# Mutating a nanobody against the ribonuclease P protein

The target is the protein component of ribonuclease P from Actinomycetota, part of the enzyme that trims the 5′ end of precursor tRNA. The site is an exposed β-strand edge flanked by helices, which mix basic side chains with aromatic and acidic ones.

Target sequence: MAGPGEGNPSRPRRKRRRLSRSGEFDKVYREGKSHASRHLVVYSFPRTGDGEEPRLGISVGRKVGGAVDRNRVKRLLREAFWATVGELPTGYDFVIVARPAAGALAAEEGERGIATALAEVLEGAGLAGGAPS

Starting nanobody (a 123-residue VHH): QVQLQESGGGLVQPGGSLRLSCAASGDTFNITDMGWYRQAPGHQRELVAVKRSDGSAEYTESVKGRFTISRDNARKMVYLQMNSLKPEDTAVYYCNAEQTYGDGDHEISIYYWGQGTQVTVSS

Numbering runs sequentially along each chain and follows no antibody scheme. Nothing here is measured in a lab: the structures and the effect of every mutation are computed predictions.

In the starting model, the binder's CDR3 lies along the target strand, with S109 and Y111 making backbone hydrogen bonds to target I58 and L56. Binder I110 rests against target F25, and framework W113 against target W82. Binder R45, E98 and D105 form salt bridges with target E53, K74 and R62, respectively. Each round mutates the current lead, meaning the best design so far, and is judged against it.

## Round 1: F29G, I31L, R52Y and Q99D

The variant carrying these four mutations shows poorer predicted binding, so the starting design stays. None of the original residues has a steady target contact. The new D99 forms a salt bridge with target R21 and Y52 grazes target R75, so the contacts don't explain the loss. F29G might destabilize CDR1, where a phenylalanine often anchors the loop, but it isn't tested alone.

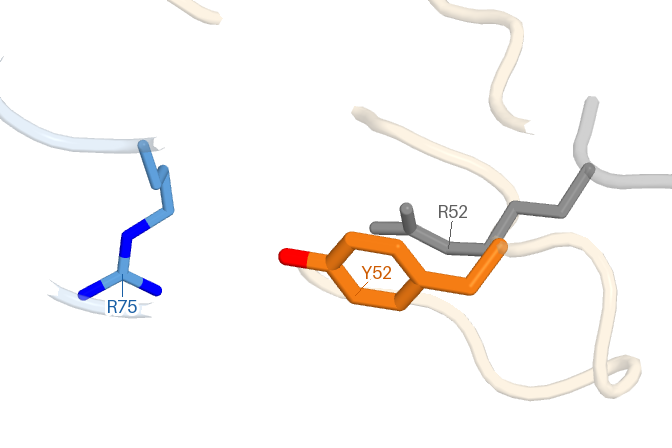
R52Y beside target R75, with the old side chain in gray, the new one in orange and the target in blue. The close-ups each come from a single predicted structure, whose polar contacts are dashed; the text goes by what most predictions agree on, which may be fewer bonds.

## Round 2: G102P and D103R

With G102P and D103R, the binder's modelled hold on the target tightens, and this becomes the current lead. Neither CDR3 position engages the target steadily beforehand. Now R103 forms a salt bridge with target D26 and lies against Y29, while P102 only brushes target R16. Nearby, binder D105 gains a backbone hydrogen bond to target R62, and binder H106 reaches S59 and V60.

Arginine plausibly suits this spot because it can pair with an acid that would repel aspartate while also covering an aromatic ring. Proline may help by stiffening the loop, and the two effects can't be separated.

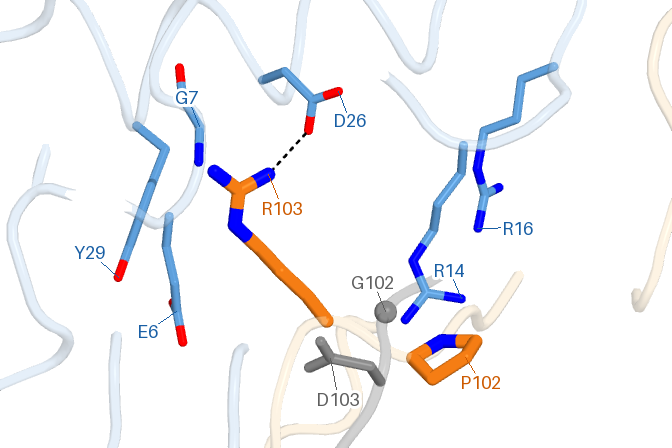
D103R and G102P near target R16, D26 and Y29, with the old binder laid onto the new pose.

## Round 3: T100H, Y101F, D105S and E107P

With the current lead as the baseline, this set lowers predicted affinity and is dropped. Binder E107 has a backbone hydrogen bond to target V60 and a salt bridge to K74. Proline, lacking both an amide hydrogen and a charge, keeps neither and bonds to target S59 instead. Without its hydroxyl, F101 trades a hydrogen bond to target D26 for packing against L19. S105 loses target R62, while position 100 still just grazes K74. The pose shifts and R103 leaves its partners, suggesting that the whole loop is disturbed.

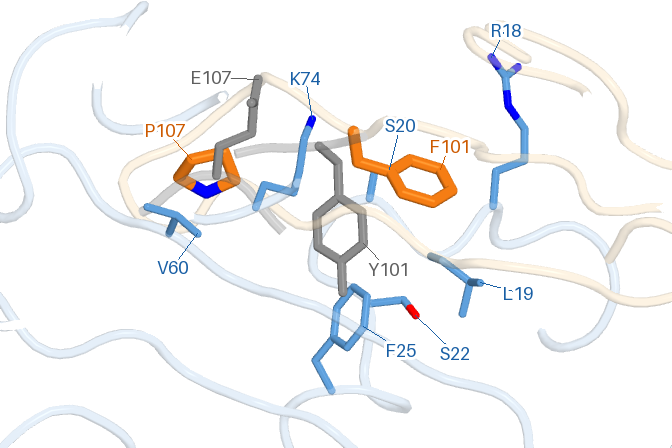
Y101F and E107P among target residues including L19, F25, V60 and K74.

## Round 4: E98D, T100N, R103G and I108T

If these mutations were made, binding would be expected to suffer badly, so none is kept. In the lead, E98 pairs with target K74, T100 brushes that lysine, R103 engages target D26 and Y29, and I108 sits against target S59. The variant can't be placed reliably, so its contacts are unknown. Removing the arginine side chain and shortening the acid at 98 are both plausible costs.

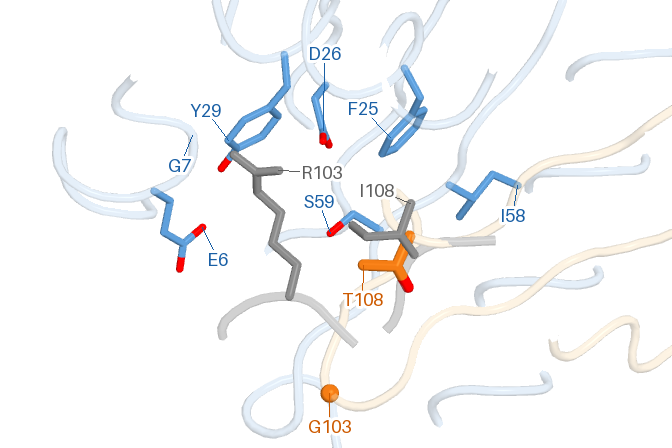
I108T and R103G laid onto the lead's pose, near target D26, Y29, I58 and S59.

## Round 5: D27S and S109R

Basically, D27S with S109R pushes predicted binding sharply downward, and the lead stands. Binder D27 in CDR1 has no steady contact, whereas S109 pairs its backbone with target I58. No trustworthy complex emerges for the variant. The arginine is the likelier culprit, since it brings positive charge close to target K74.

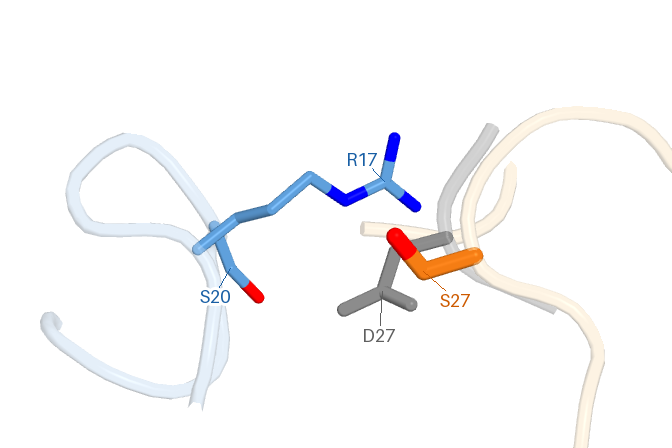
D27S laid onto the lead's pose, with target R17 and S20.

## Round 6: E107F and S109R

The E107F/S109R variant shows far poorer computed binding and is discarded. Again the binding geometry is uncertain. Phenylalanine can't replace the salt bridge from binder E107 to target K74, and R109 adds a like charge in the same area. The repeat strengthens the suspicion of S109R, although it has a companion mutation both times.

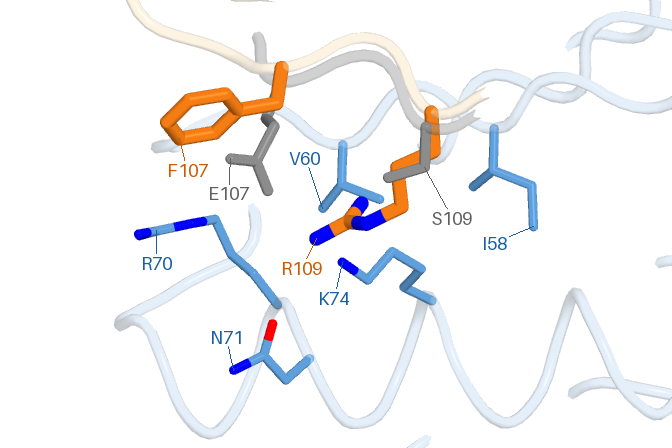
S109R and E107F laid onto the lead's pose, near target I58, V60, R70 and K74.

## Round 7: D27Y, D105S, S109Y and I110M

With these four mutations, the predicted hold on the target is essentially unchanged, so the lead is retained. Y109 preserves the backbone bond to target I58 and adds packing against I58, V60 and K74. S105 keeps the backbone bond to target R62, M110 meets target F25 as isoleucine does, and position 27 stays out of contact.

Backbone pairing can evidently survive a change of side chain. There is also room for a ring at 109, so bulk alone seems a poor explanation for the arginine results.

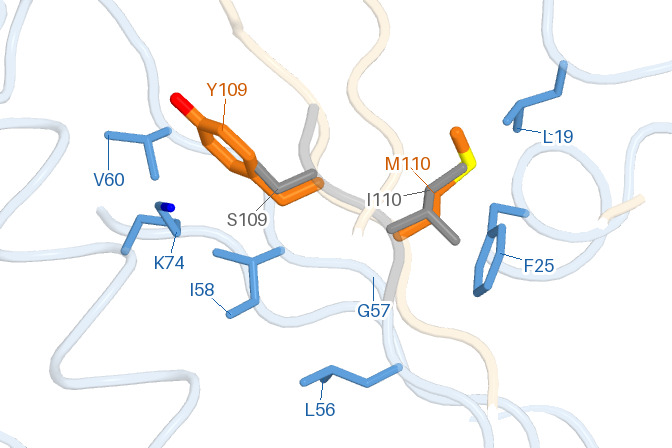
S109Y and I110M with target F25, I58, V60 and K74.

## Round 8: E58R and D105M

Relative to the current lead, E58R with D105M lowers modelled affinity, and neither is kept. Binder E58 in CDR2 lightly touches target R75, a contact that arginine loses. M105 retains the backbone bond to target R62. Such small contact changes explain little, though removing two acids and adding a base may be unfavorable against so basic a surface.

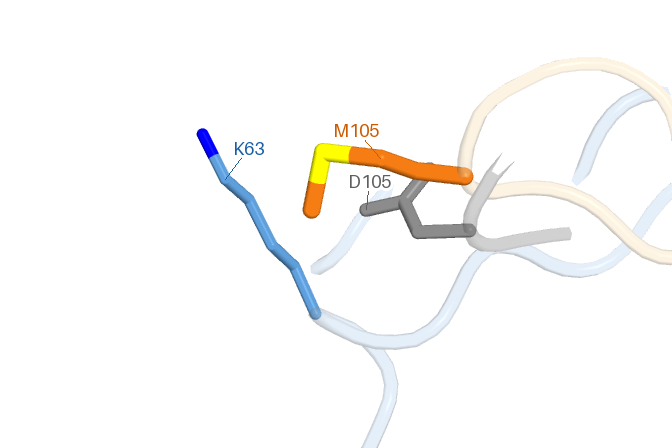
D105M beside target K63.

## Round 9: G26A, E58D, I110F and Y111D

If this set were introduced, binding is predicted to improve, and all four mutations enter the current lead. Where I110 contacts only target F25, F110 spreads across R21, S22, F25 and G57. D111 gives up tyrosine's packing against target L56, I58 and R78 but keeps the backbone bond to L56. It adds a salt bridge to R78 and hydrogen bonds to W82 and R21. Binder D33 also picks up target R78.

A26 and D58 make no steady contacts, so the gain probably comes from CDR3, through fuller packing, better charge pairing or both.

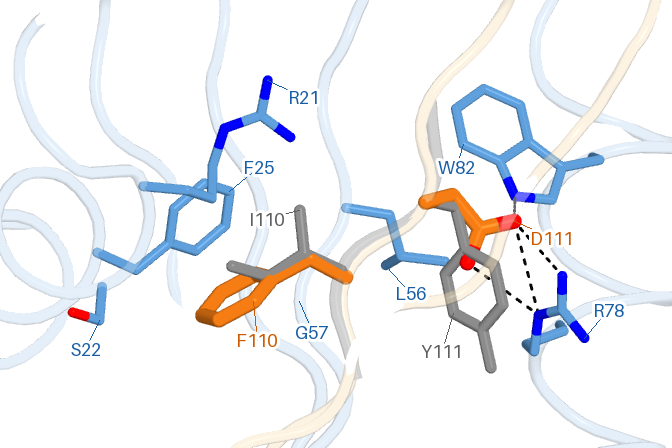
Y111D and I110F with target R21, S22, F25, R78 and W82.

## Round 10: S109L and Y112Q

In short, S109L with Y112Q drives computed binding steeply downward, and the pair is rejected. L109 keeps the backbone bond to target I58 and adds contact with K74. Q112 replaces tyrosine's packing against target R21 with a hydrogen bond. Elsewhere, binder Q1 loses its hydrogen bond to R21 and binder D33 its salt bridge to R78, although other contacts appear.

Since tyrosine seems tolerated at 109, losing the ring at 112 is a reasonable suspect, but the contacts don't clearly account for so large a drop.

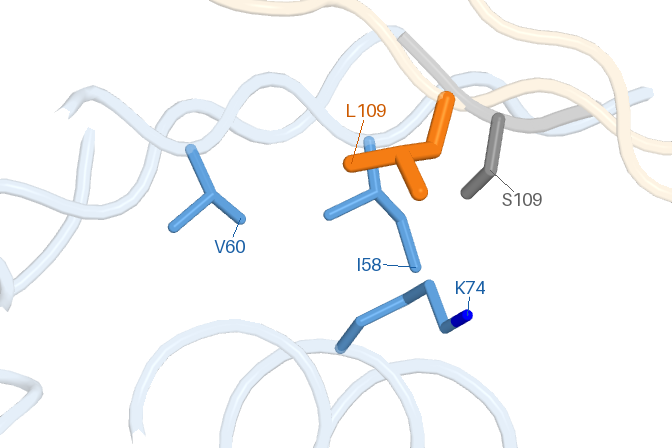
S109L beside target I58, V60 and K74.

## Round 11: R52W and D111E

The R52W/D111E variant shows much weaker predicted binding and is set aside. W52 lies against target R75 as the arginine does, without the charge repulsion. E111 still pairs with target R78 and bonds to W82, but loses the backbone bond to L56. Binder N96 and E98 also lose contacts with R78. The longer acid may unsettle this cluster, or tryptophan may be too bulky at 52.

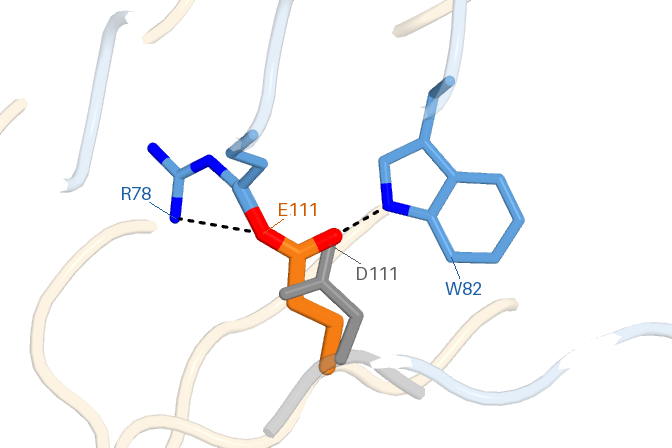
D111E with target R78 and W82.

## Round 12: D33R and F110M

With D33R and F110M, the modelled hold loosens greatly, so the lead is unchanged. There is no dependable pose to inspect. D33R turns the binder's CDR1 partner for target R78 into a like charge, and F110M removes the ring next to target F25. Methionine appears acceptable in place of isoleucine in round 7, which points toward the charge reversal, though it may still fall short of phenylalanine.

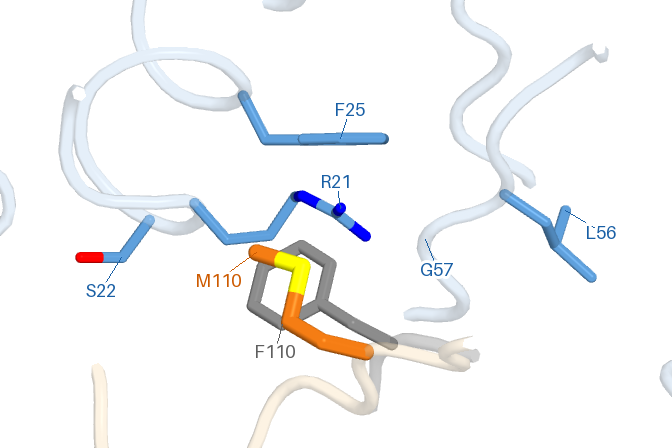
F110M laid onto the lead's pose, near target R21, S22, F25 and G57.

## Round 13: R52Y and D111Y

Against the current lead, R52Y with D111Y raises predicted affinity, and both are carried forward. Y52 rests on target R75 without placing two positive charges together. The restored Y111 exchanges aspartate's polar bonds for packing against target L56, I58, R78 and W82. Framework residues Y37 and L47 also gain contact with target E79.

R52Y belongs to a losing set in round 1, and Y111D to a winning one in round 9. A group's result therefore need not apply to each member.

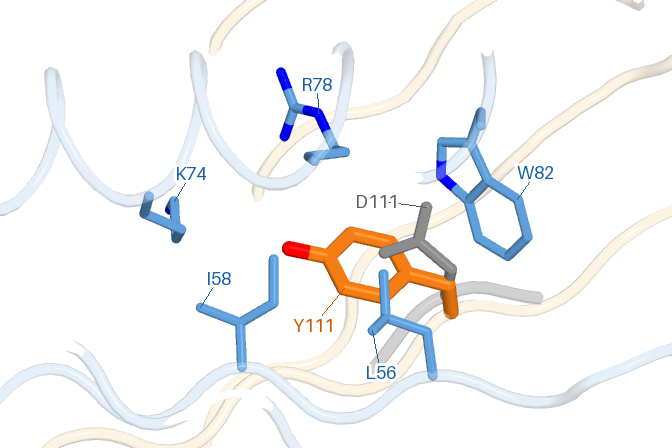
D111Y among target L56, I58, K74, R78 and W82.

## Round 14: Y52R and Q99S

If Y52R and Q99S were made, binding would be expected to weaken severely, so the lead keeps Y52 and Q99. R52 fails to maintain tyrosine's contact with target R75, and position 99 has no steady contact either way. The pose shifts: binder S109 and Y111 gain hydrogen bonds, but D33 loses its salt bridges to target R75 and R78, and Y37 its hydrogen bond to target E79. Repulsion from R75 is a plausible cause, which suggests that tyrosine at 52 contributes to the previous gain.

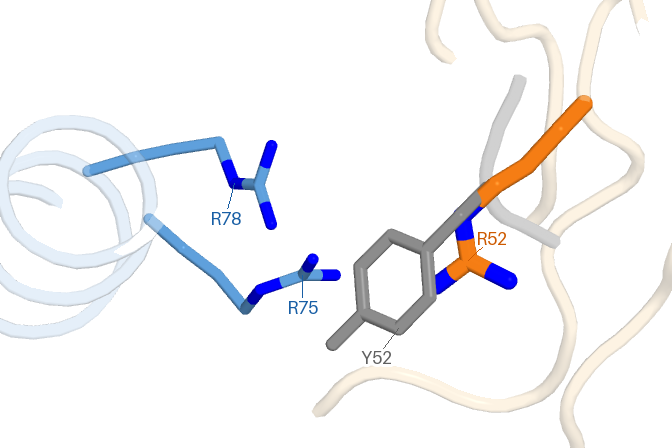
Y52R near target R75 and R78.

## Round 15: D33Q and F110Q

Basically, D33Q with F110Q sends predicted binding far downward, and both are dropped. The variant has no reliable placement. Glutamine lacks the charge with which D33 pairs to target R75 and R78, and it is a polar substitute for the ring against target F25. As in round 12, these positions change together, so the blame can't be divided.

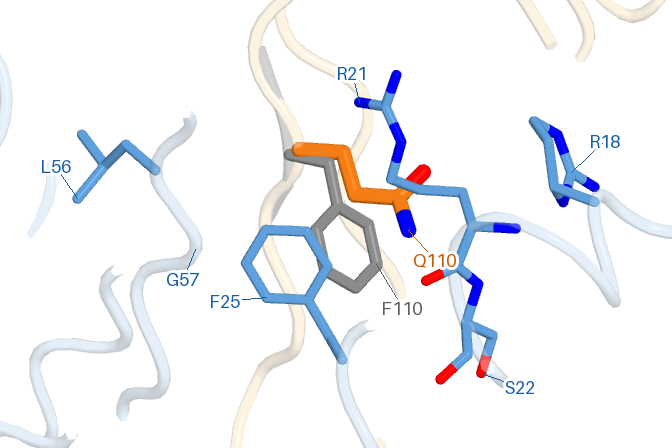
F110Q laid onto the lead's pose, near target R21, S22, F25 and G57.

## Round 16: V50I and S53L

The V50I/S53L variant shows about the same computed binding and isn't adopted. Both CDR2 positions are peripheral: residue 50 grazes target R78 before and after, while L53 loses serine's faint contact with target R75. Binder Q1 gains a hydrogen bond to target E24, and Y37 and L47 stop packing against target E79. The extra hydrophobic bulk seems to find little to cover.

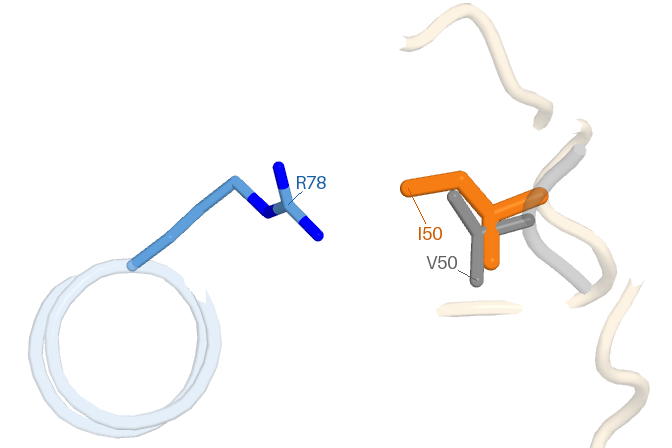
V50I beside target R78.

## The final design and what this target wants

The best design comes from round 13 and is predicted to bind far better than the start, with a confidently modelled interface. It carries G26A, R52Y, E58D, G102P, D103R and I110F, with position 111 back at tyrosine.

Final sequence: QVQLQESGGGLVQPGGSLRLSCAASADTFNITDMGWYRQAPGHQRELVAVKYSDGSADYTESVKGRFTISRDNARKMVYLQMNSLKPEDTAVYYCNAEQTYPRGDHEISFYYWGQGTQVTVSS

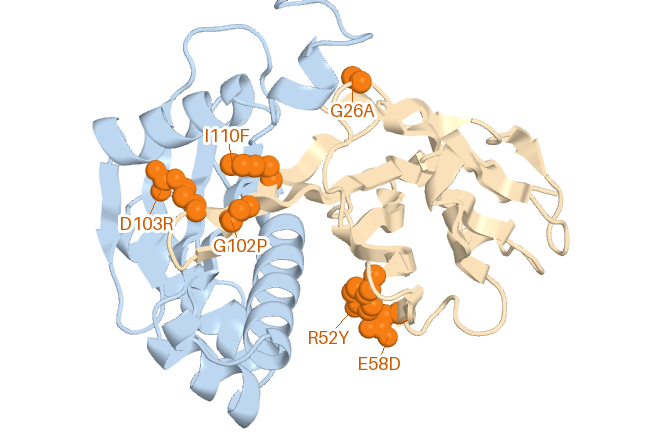
The final complex, with the target in pale blue, the binder in pale orange and side chains that differ from the start as orange spheres.

The predictions favor a CDR3 that runs along the target's strand, with the backbone of binder residues 105, 107 and 109 bonded to target R62, V60 and I58. Around it they favor aromatic side chains: F110 against target F25, Y111 and W113 against W82, Y112 against R21, and Y52 against R75.

They also favor locally matched charges. Binder acids D33 and E98 face the target's K74, R75 and R78 cluster, while binder arginines R103 and R45 meet target D26 and E53.

The changes to avoid are positive charge at binder positions 33, 52, 58 or 109, proline in the pairing segment, and loss of the rings at 110 or 112. Extra hydrophobic bulk at 50 and 53 brings no predicted benefit. Because every round changes several residues, each of these single-position preferences remains an inference.